Designing a minibinder for a branched-chain amino acid aminotransferase

How does a small helical protein hold a surface where aromatic rings lie among charged and polar side chains? Rings offer nonpolar packing, while polar groups need partners to repay the water they lose on binding. That is the problem posed by this site on a branched-chain amino acid aminotransferase from Cytophagales. All the structures and binding effects described here come from computation, with no laboratory measurement behind them.

Target sequence: MKKGIYILIGTALWLSSCTGGSKNTDAVISETASTTGHYGEFVSVDRAVTVSEMFTTLQQTGSFDGKVKGEISEVCKSKGCWMTLELPDGNKMRVTFKDYSFFVPTQSSGYMAVIEGKAARTITDVETLRHFAEDEGLPSAEIQKINSPKEEYTFEAEGVLIQEI

Starting binder, 69 residues: DELKKLKFLEKFLKNFFKNPEHWQNISMQELYITFKGRGGGVSYEQFKKIYKKYKKKYEKLLKKLKKQQ

A model of the two together, with the target as the first chain:
Amino acid sequence: MKKGIYILIGTALWLSSCTGGSKNTDAVISETASTTGHYGEFVSVDRAVTVSEMFTTLQQTGSFDGKVKGEISEVCKSKGCWMTLELPDGNKMRVTFKDYSFFVPTQSSGYMAVIEGKAARTITDVETLRHFAEDEGLPSAEIQKINSPKEEYTFEAEGVLIQEI
Amino acid sequence: DELKKLKFLEKFLKNFFKNPEHWQNISMQELYITFKGRGGGVSYEQFKKIYKKYKKKYEKLLKKLKKQQ
């Protein structure tokens, strides 16, 4: 009798978590478990630099190659095709995935990530920015307000490890 | 050289257009910024011309696949 209870306790824990009051709890746990983990190539946490350290390198040389640890700010809400990390100057760095070969969960915002790959600083001149605006259909008055080049930062991730904060 | 720049652009666009989820959710302008950040060396106007060619090709392919299902 006691030996059968041990087996049933294991089964009962599984069945008890299926009762009605646990619905919201199970959904939260399932959502967290489906968010953390490895996406793309495996990424170890060793030798990851901070976003600030990476940003300094980007400002000095225009490129960075390595691992970065930072909080995920935004994720493409449609399919997780890109995400962002916040930079020390308040701007955001767009993270895209190598060969467009993988996605991150759309619920990844607020999680800590370790990303591995290459970052670059890109400067878009005024003429090109105005062509963007023309292609978007903006009125001439709005296009005429575009008078400065735009500096942007991108990261091509070969892999992403998502962890809880 | 020019040939290397065009081969890089073509490889970049082929990888992008393989998955409809990407080109349905990422604008051409956003993609150009990413391409430039990866060392792409063509003008926006040349990028746009070739992007539109690939988009039309893959839209036709997707339509054929859906019609066969």
């Amino acid at each position: 009798m006691k030996k059968g209870i041990y087996i049933l306790i294991g089964t009962a824990l599984w069945l008890s978590s299926c009762t009605g009051g646990s619905k919201n709890t199970d959904a939260v746990i399932s959502e967290t478990a489906s968010t953390t983990g490895h996406y793309g190539e495996f990424v170890s946490v060793d030798r990851a630099v901070t976003v600030s350290e990476m940003f300094t390198t980007l400002q000095q040389t225009g490129s960075f190659d390595g691992k970065v640890k930072g909080e995920i700010s935004e994720v493409c809400k449609s399919k997780g095709c890109w995400m962002t990390l916040e930079l020390p100057d308040g701007n955001k760095m767009r993270v895209t995935f190598k060969d467009y070969s993988f996605f991150v969960p759309t619920q990844s915002s607020g999680y800590m990530a370790v990303i591995e790959g290459k970052a670059a600083r890109t400067i878009t001149d005024v003429e090109t920015l105005r062509h963007f605006a023309e292609d978007e259909g903006l009125p001439s008055a709005e296009i005429q307000k575009i008078n400065s080049p735009k500096e942007e930062y991108t990261f091509e991730a070969e892999g992403v490890l998502i962890q809880e904060i | 050289d020019e040939l290397k720049k065009l081969k890089f652009l073509e490889k970049f666009l082929k990888n992008f257009f393989k998955n409809p989820e990407h080109w349905q959710n990422i604008s051409m302008q956003e993609l150009y910024i990413t391409f430039k950040g990866r060392g792409g060396g063509v003008s926006y106007e040349q990028f746009k011309k070739i992007y539109k060619k690939y988009k039309k090709k893959y839209e036709k392919l997707l339509k054929k696949l859906k019609k066969q299902q």

The target presents loops carrying Ser78, Lys79, Cys81, Trp82, Asp99, Tyr100 and Phe103; strands carrying Arg94, Thr96, Thr122, Glu152 and Glu156; and a helical stretch with His131, Phe132, Asp135 and Glu136. Every edit is made to the binder, and each round is compared with the current lead, initially the starting design.

Round 1. Is arginine 38 to glutamine worth synthesizing for tighter binding?

Result: Likely yes; predicted binding improves, and this becomes the current lead. In the binder's third helix, Arg38 forms a salt bridge with the target's Glu156 and a hydrogen bond to its Thr96. Gln38 gives up both and simply packs against Glu156. Elsewhere, the binder's Asn25 and Lys48 gain packing on the target's Cys76 and Asp135. A shorter, neutral side chain may let the binder settle better.

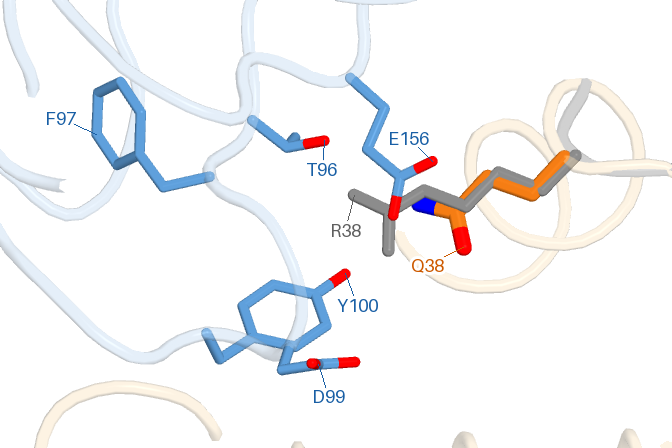
Arginine 38 to glutamine near the target's Thr96 and Glu156, with the old side chain gray, the new one orange and target residues blue. The close-ups each come from a single predicted structure, whose polar contacts are dashed; the discussion ignores those that don't recur across predictions.

Round 2. If the binder carried glutamate 30 to glutamine, would it bind more strongly?

Result: No, predicted binding stays about the same, and the edit is left behind. This third-helix position trades a salt bridge with the target's Arg94 for packing against it, so the charge appears dispensable.

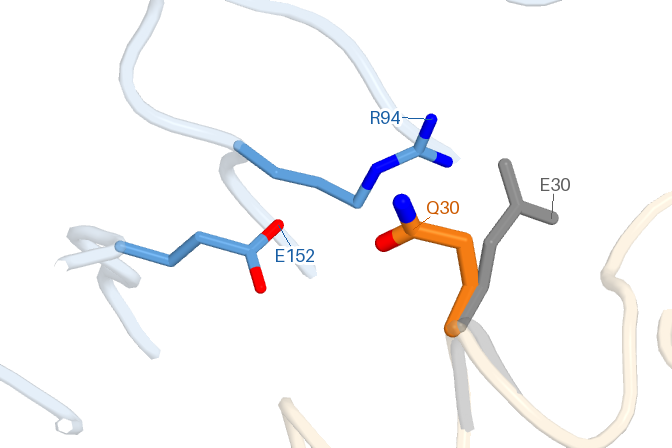
Glutamate 30 to glutamine beside the target's Arg94 and Glu152.

Round 3. Would glutamate 21 to phenylalanine, asparagine 25 to glutamine and tyrosine 44 to glutamine together disrupt binding?

Result: Yes, severely, in the prediction. In the binder's fourth helix, Tyr44 lies against the target's Thr128, His131, Phe132 and Asp135, hydrogen bonding to the aspartate. Gln44 bonds to His131 instead and loses Asp135. In the second helix, Gln25 lacks the asparagine's hydrogen bond to the target's Ser78, while Phe21 still packs on its Lys79. Losing the broad tyrosine ring is a plausible cause, though the edits cannot be separated.

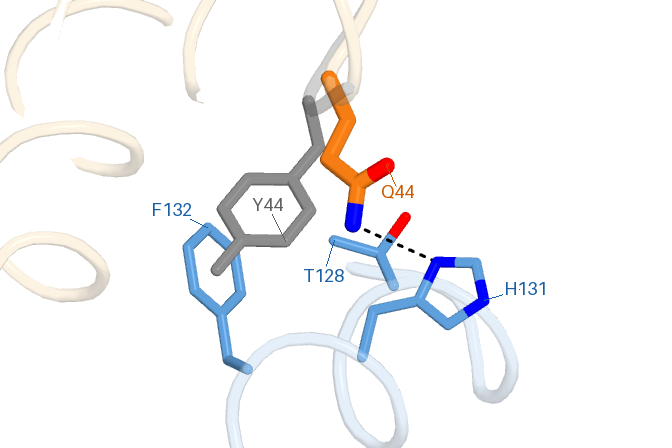
Tyrosine 44 to glutamine near the target's Thr128, His131 and Phe132, with the old binder laid onto the new pose.

Round 4. Does glutamate 21 to serine outperform the current lead?

Result: No, they are predicted to perform alike, so Glu21 stays. Either side chain rests against the target's Lys79, suggesting that this position needs neither length nor negative charge.

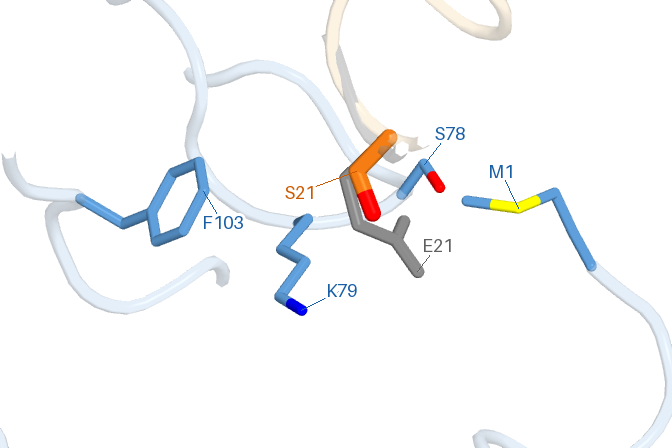
Glutamate 21 to serine near the target's Ser78, Lys79 and Phe103.

Round 5. For tighter binding, is leucine 31 to phenylalanine worth making?

Result: No, it is expected to bind worse. Both residues pack on the target's Tyr100 from the third helix, so the contacts do not explain the loss. The larger, stiffer ring may fit less comfortably.

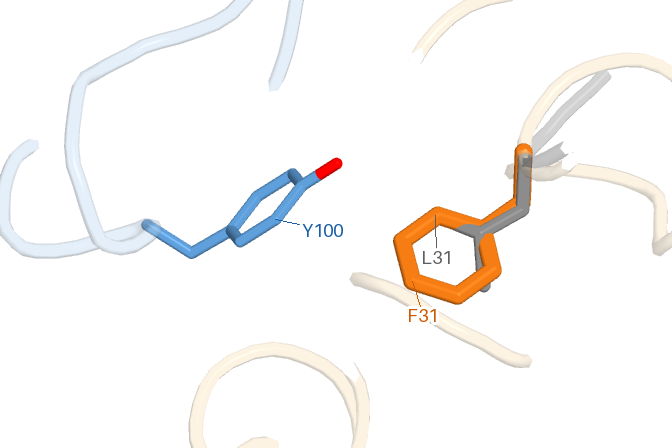
Leucine 31 to phenylalanine beside the target's Tyr100.

Round 6. With histidine 22 to arginine and glutamate 45 to leucine, would binding get stronger?

Result: No, predicted binding weakens instead. In the second helix, His22 packs against the target's Cys81, Tyr100 and Phe103. Arg22 keeps Tyr100 and adds hydrogen bonds to the backbone there and at Asp99, but leaves Cys81 and Phe103. In the fourth helix, Leu45 replaces a hydrogen bond to the target's His131 with packing. A charged group may suit the aromatic patch poorly, although either edit could be responsible.

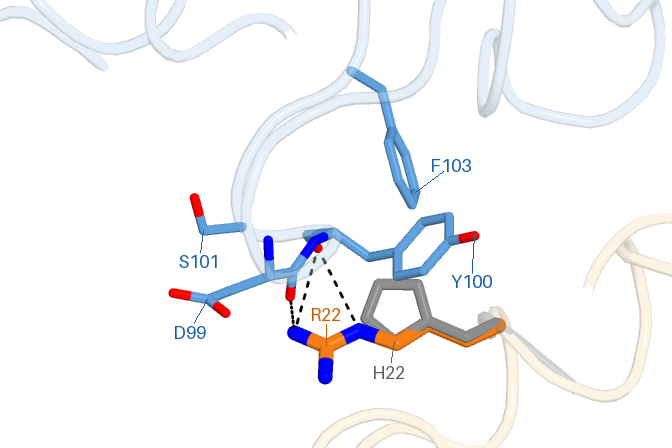
Histidine 22 to arginine near the target's Asp99, Tyr100 and Phe103, with the old binder laid onto the new pose.

Round 7. Would asparagine 19 to tryptophan plus glutamine 38 to tyrosine disrupt binding?

Result: Yes, modelled binding suffers. Position 19, in a binder loop, only grazes the target, at Phe103 before and Tyr100 after. Tyr38 keeps the packing on the target's Glu156 and restores a hydrogen bond to its Thr96. The added bulk seems to buy little, and the contacts show no clear cause for the decline.

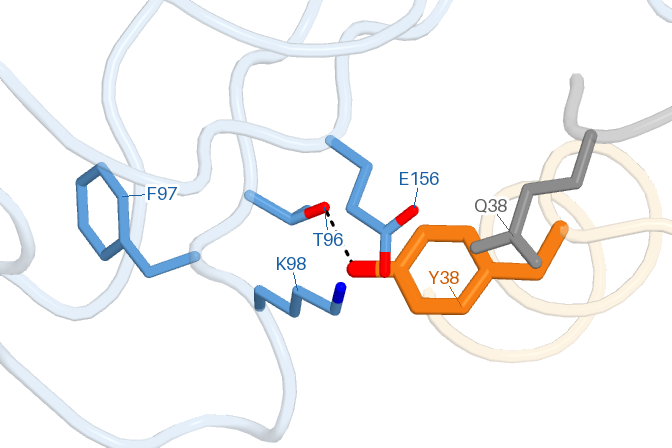
Glutamine 38 to tyrosine near the target's Thr96 and Glu156.

Round 8. Does a variant with glutamate 21 to leucine, glutamine 29 to arginine and glutamine 38 to glutamate outperform the current lead?

Result: No, it is predicted to underperform. Leu21 still packs on the target's Lys79. In the third helix, Arg29 stays on the target's Phe132 and gains a salt bridge to its Glu136, but approaches its positive Lys150. Glu38 puts a negative charge beside the target's Glu156. Repulsion between like charges may contribute to the loss.

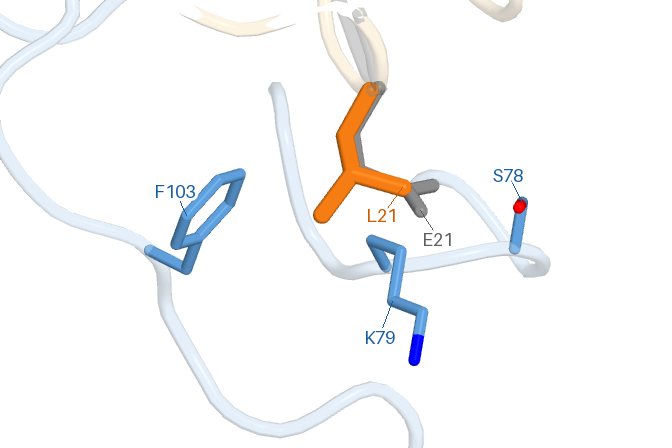
Glutamate 21 to leucine near the target's Ser78, Lys79 and Phe103.

Round 9. Is it worth synthesizing asparagine 25 to proline, glutamine 29 to glutamate and isoleucine 33 to lysine together?

Result: No, predicted binding is far worse. The variant cannot be placed reliably on the target, so its contacts are unknown. In the current lead, Asn25 hydrogen bonds to the target's Ser78, while Gln29 and the third helix's Ile33 pack on its Phe132. Proline could distort the second helix, and charges could spoil the packing on that ring.

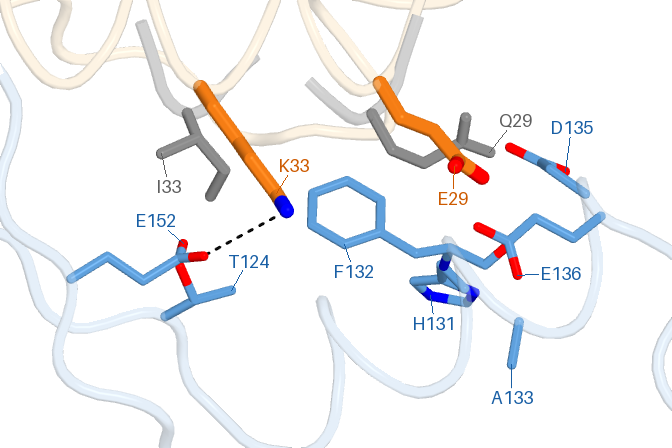
Isoleucine 33 to lysine and glutamine 29 to glutamate, with the target's Phe132, Glu136 and Glu152.

Round 10. If the binder carried asparagine 15 to lysine, threonine 34 to valine and lysine 36 to arginine, would it hold more tightly?

Result: Yes, predicted binding strengthens, and all three edits enter the current lead. In the first helix, Lys15 turns a hydrogen bond with the target's Asp99 into a salt bridge. In the third, Val34 packs on the target's Thr96 as threonine did, with a methyl replacing the hydroxyl. Lys36 hardly reaches the target's Thr122, whereas Arg36 packs on it and hydrogen bonds to the backbone of neighbouring Ile123. The binder's Asn25 also gains a backbone hydrogen bond with the target's Trp82, though its Phe12 and Leu31 lose contact with Tyr100. The credit belongs to the set.

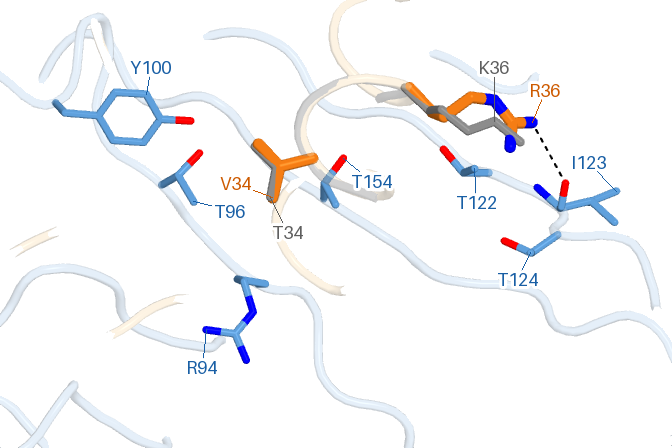
Threonine 34 to valine and lysine 36 to arginine near the target's Thr96, Thr122 and Ile123.

Round 11. Would glutamine 29 to arginine alone disrupt binding?

Result: No, modelled binding looks undisturbed, but without a gain Gln29 stays. Arg29 keeps the packing on the target's Phe132 and forms salt bridges with its Glu136 and Glu152, whose benefit may be offset by its nearby Lys150. This hints that the other edits caused the loss in round 8.

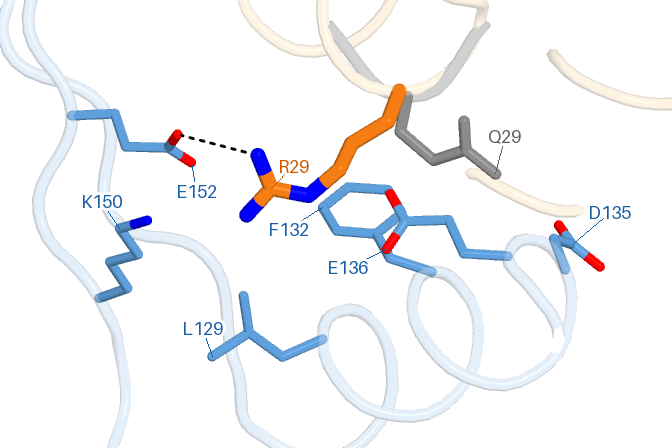
Glutamine 29 to arginine among the target's Phe132, Glu136, Lys150 and Glu152.

Round 12. Does glycine 37 to tyrosine outperform the current lead?

Result: No, it falls far behind in the prediction, with no trustworthy bound arrangement. In the third helix, Gly37 just brushes the target's Ala120, Thr122 and Thr154. The helix probably passes too close to these strand residues to admit a ring.

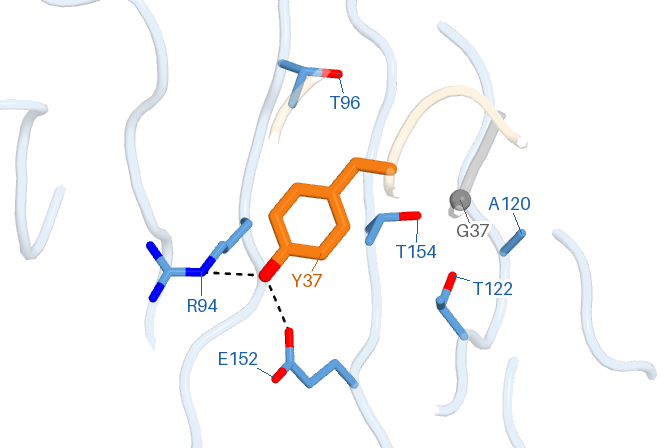
Glycine 37 to tyrosine with the target's Ala120, Thr122 and Thr154.

Round 13. Would glutamate 21 to arginine, glutamate 30 to aspartate and tyrosine 32 to histidine be worth making together?

Result: No, much weaker binding is expected. Arg21 brings positive charge beside the target's Lys79 and loses packing on its Phe103. Asp30 keeps the salt bridge with the target's Arg94. In the third helix, Tyr32 packs on the target's Phe132, which His32 scarcely reaches. Repulsion and lost ring packing are both plausible causes.

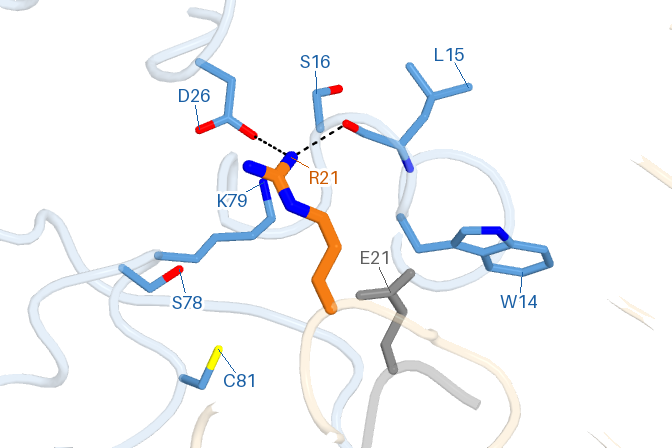
Glutamate 21 to arginine near the target's Ser78, Lys79 and Cys81.

Round 14. With isoleucine 33 to asparagine and glutamine 38 to histidine, would the binder grip more strongly?

Result: No, predicted binding weakens greatly. Ile33 packs on the target's Phe132 and Glu152, while Asn33 only hydrogen bonds to Glu152. His38 adds a hydrogen bond to the target's Glu156, and the binder's Val34 loses contact with Thr96 on the target. The new polar bonds apparently cannot replace the lost nonpolar packing.

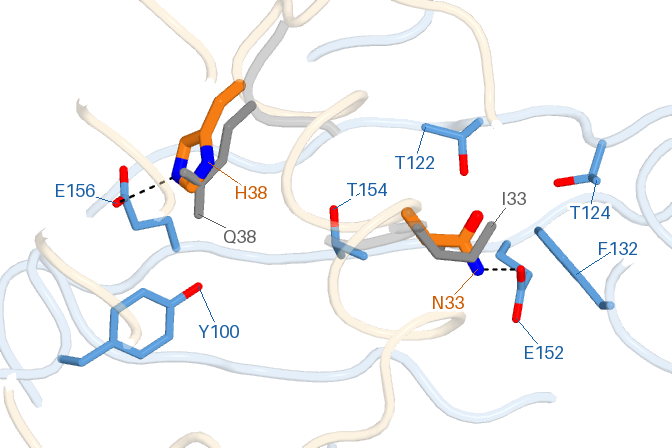
Isoleucine 33 to asparagine and glutamine 38 to histidine near the target's Phe132, Glu152 and Glu156.

Round 15. Would histidine 22 to phenylalanine, isoleucine 33 to alanine and glutamine 38 to arginine disrupt binding?

Result: Yes, the predicted loss is large. Phe22 keeps the packing on the target's Cys81, Tyr100 and Phe103 but cannot hydrogen bond to the Tyr100 backbone. Ala33 is too short to reach the target's Phe132. Arg38 restores the salt bridge to its Glu156, undoing the gain-producing edit of round 1. Suspicion again falls on position 33, though no variant changes it alone.

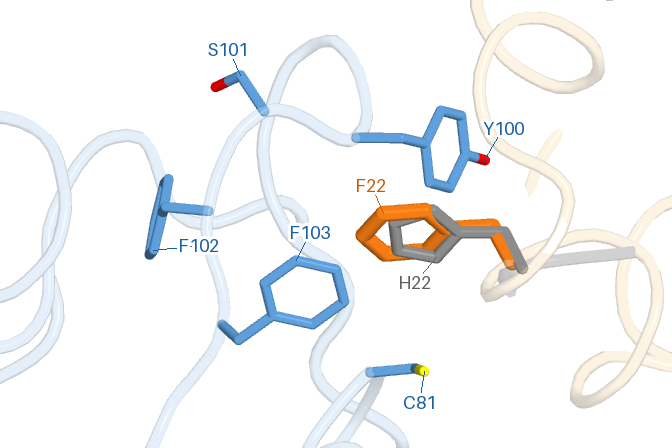
Histidine 22 to phenylalanine near the target's Cys81, Tyr100 and Phe103.

Round 16. Does histidine 22 to valine with isoleucine 26 to methionine outperform the current lead?

Result: Yes, it is predicted to bind better, and both edits are kept. Val22 packs on the target's Tyr100 and Phe103, giving up Cys81 and the backbone hydrogen bond, which thus seems optional. In a binder loop, Met26 packs on the target's Trp82 as isoleucine did, and the binder's Glu30 gains packing on the target's Arg94. A compact valine and a flexible methionine may fit these rings better, but their separate effects are unknown.

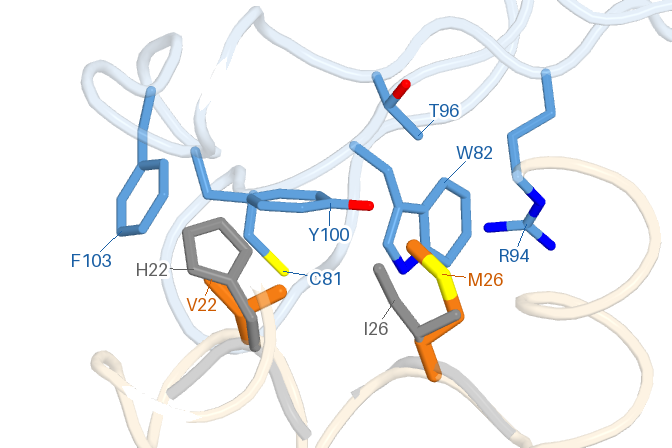
Histidine 22 to valine and isoleucine 26 to methionine near the target's Trp82, Tyr100 and Phe103.

This variant is the best overall, carrying Lys15, Val22, Met26, Val34, Arg36 and Gln38. Its interface is modelled with confidence, and its predicted binding is far better than the starting design's.

Final sequence: DELKKLKFLEKFLKKFFKNPEVWQNMSMQELYIVFRGQGGGVSYEQFKKIYKKYKKKYEKLLKKLKKQQ

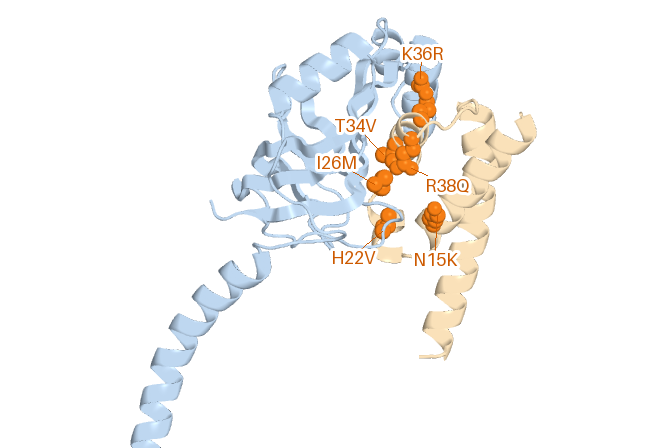
The final complex, with the target pale blue, the binder pale orange and side chains that differ from the start as orange spheres.

What, then, does this target want? The predictions favor nonpolar cover for its rings: the binder's Phe16 and Val22 on Tyr100, Met26 on Trp82, and Tyr32, Ile33 and Tyr44 on Phe132. Around these, they favor well-placed polar partners: Lys15 and Lys48 for the target's Asp99 and Asp135, Asn25 for its Ser78, and Arg36 for its Ile123 backbone. Along the target's strands they favor Val34, a neutral Gln38 and a tiny Gly37. Much of this evidence comes from grouped edits.

Binder positions 21, 29 and 30 tolerate some change, and salt bridges alone bring no dependable predicted gain. The predictions argue against rings at positions 31 and 37 and, less directly, against shrinking Ile33 or making it polar, replacing Tyr32 or Tyr44, and placing like charges beside the target's Lys79 or Glu156.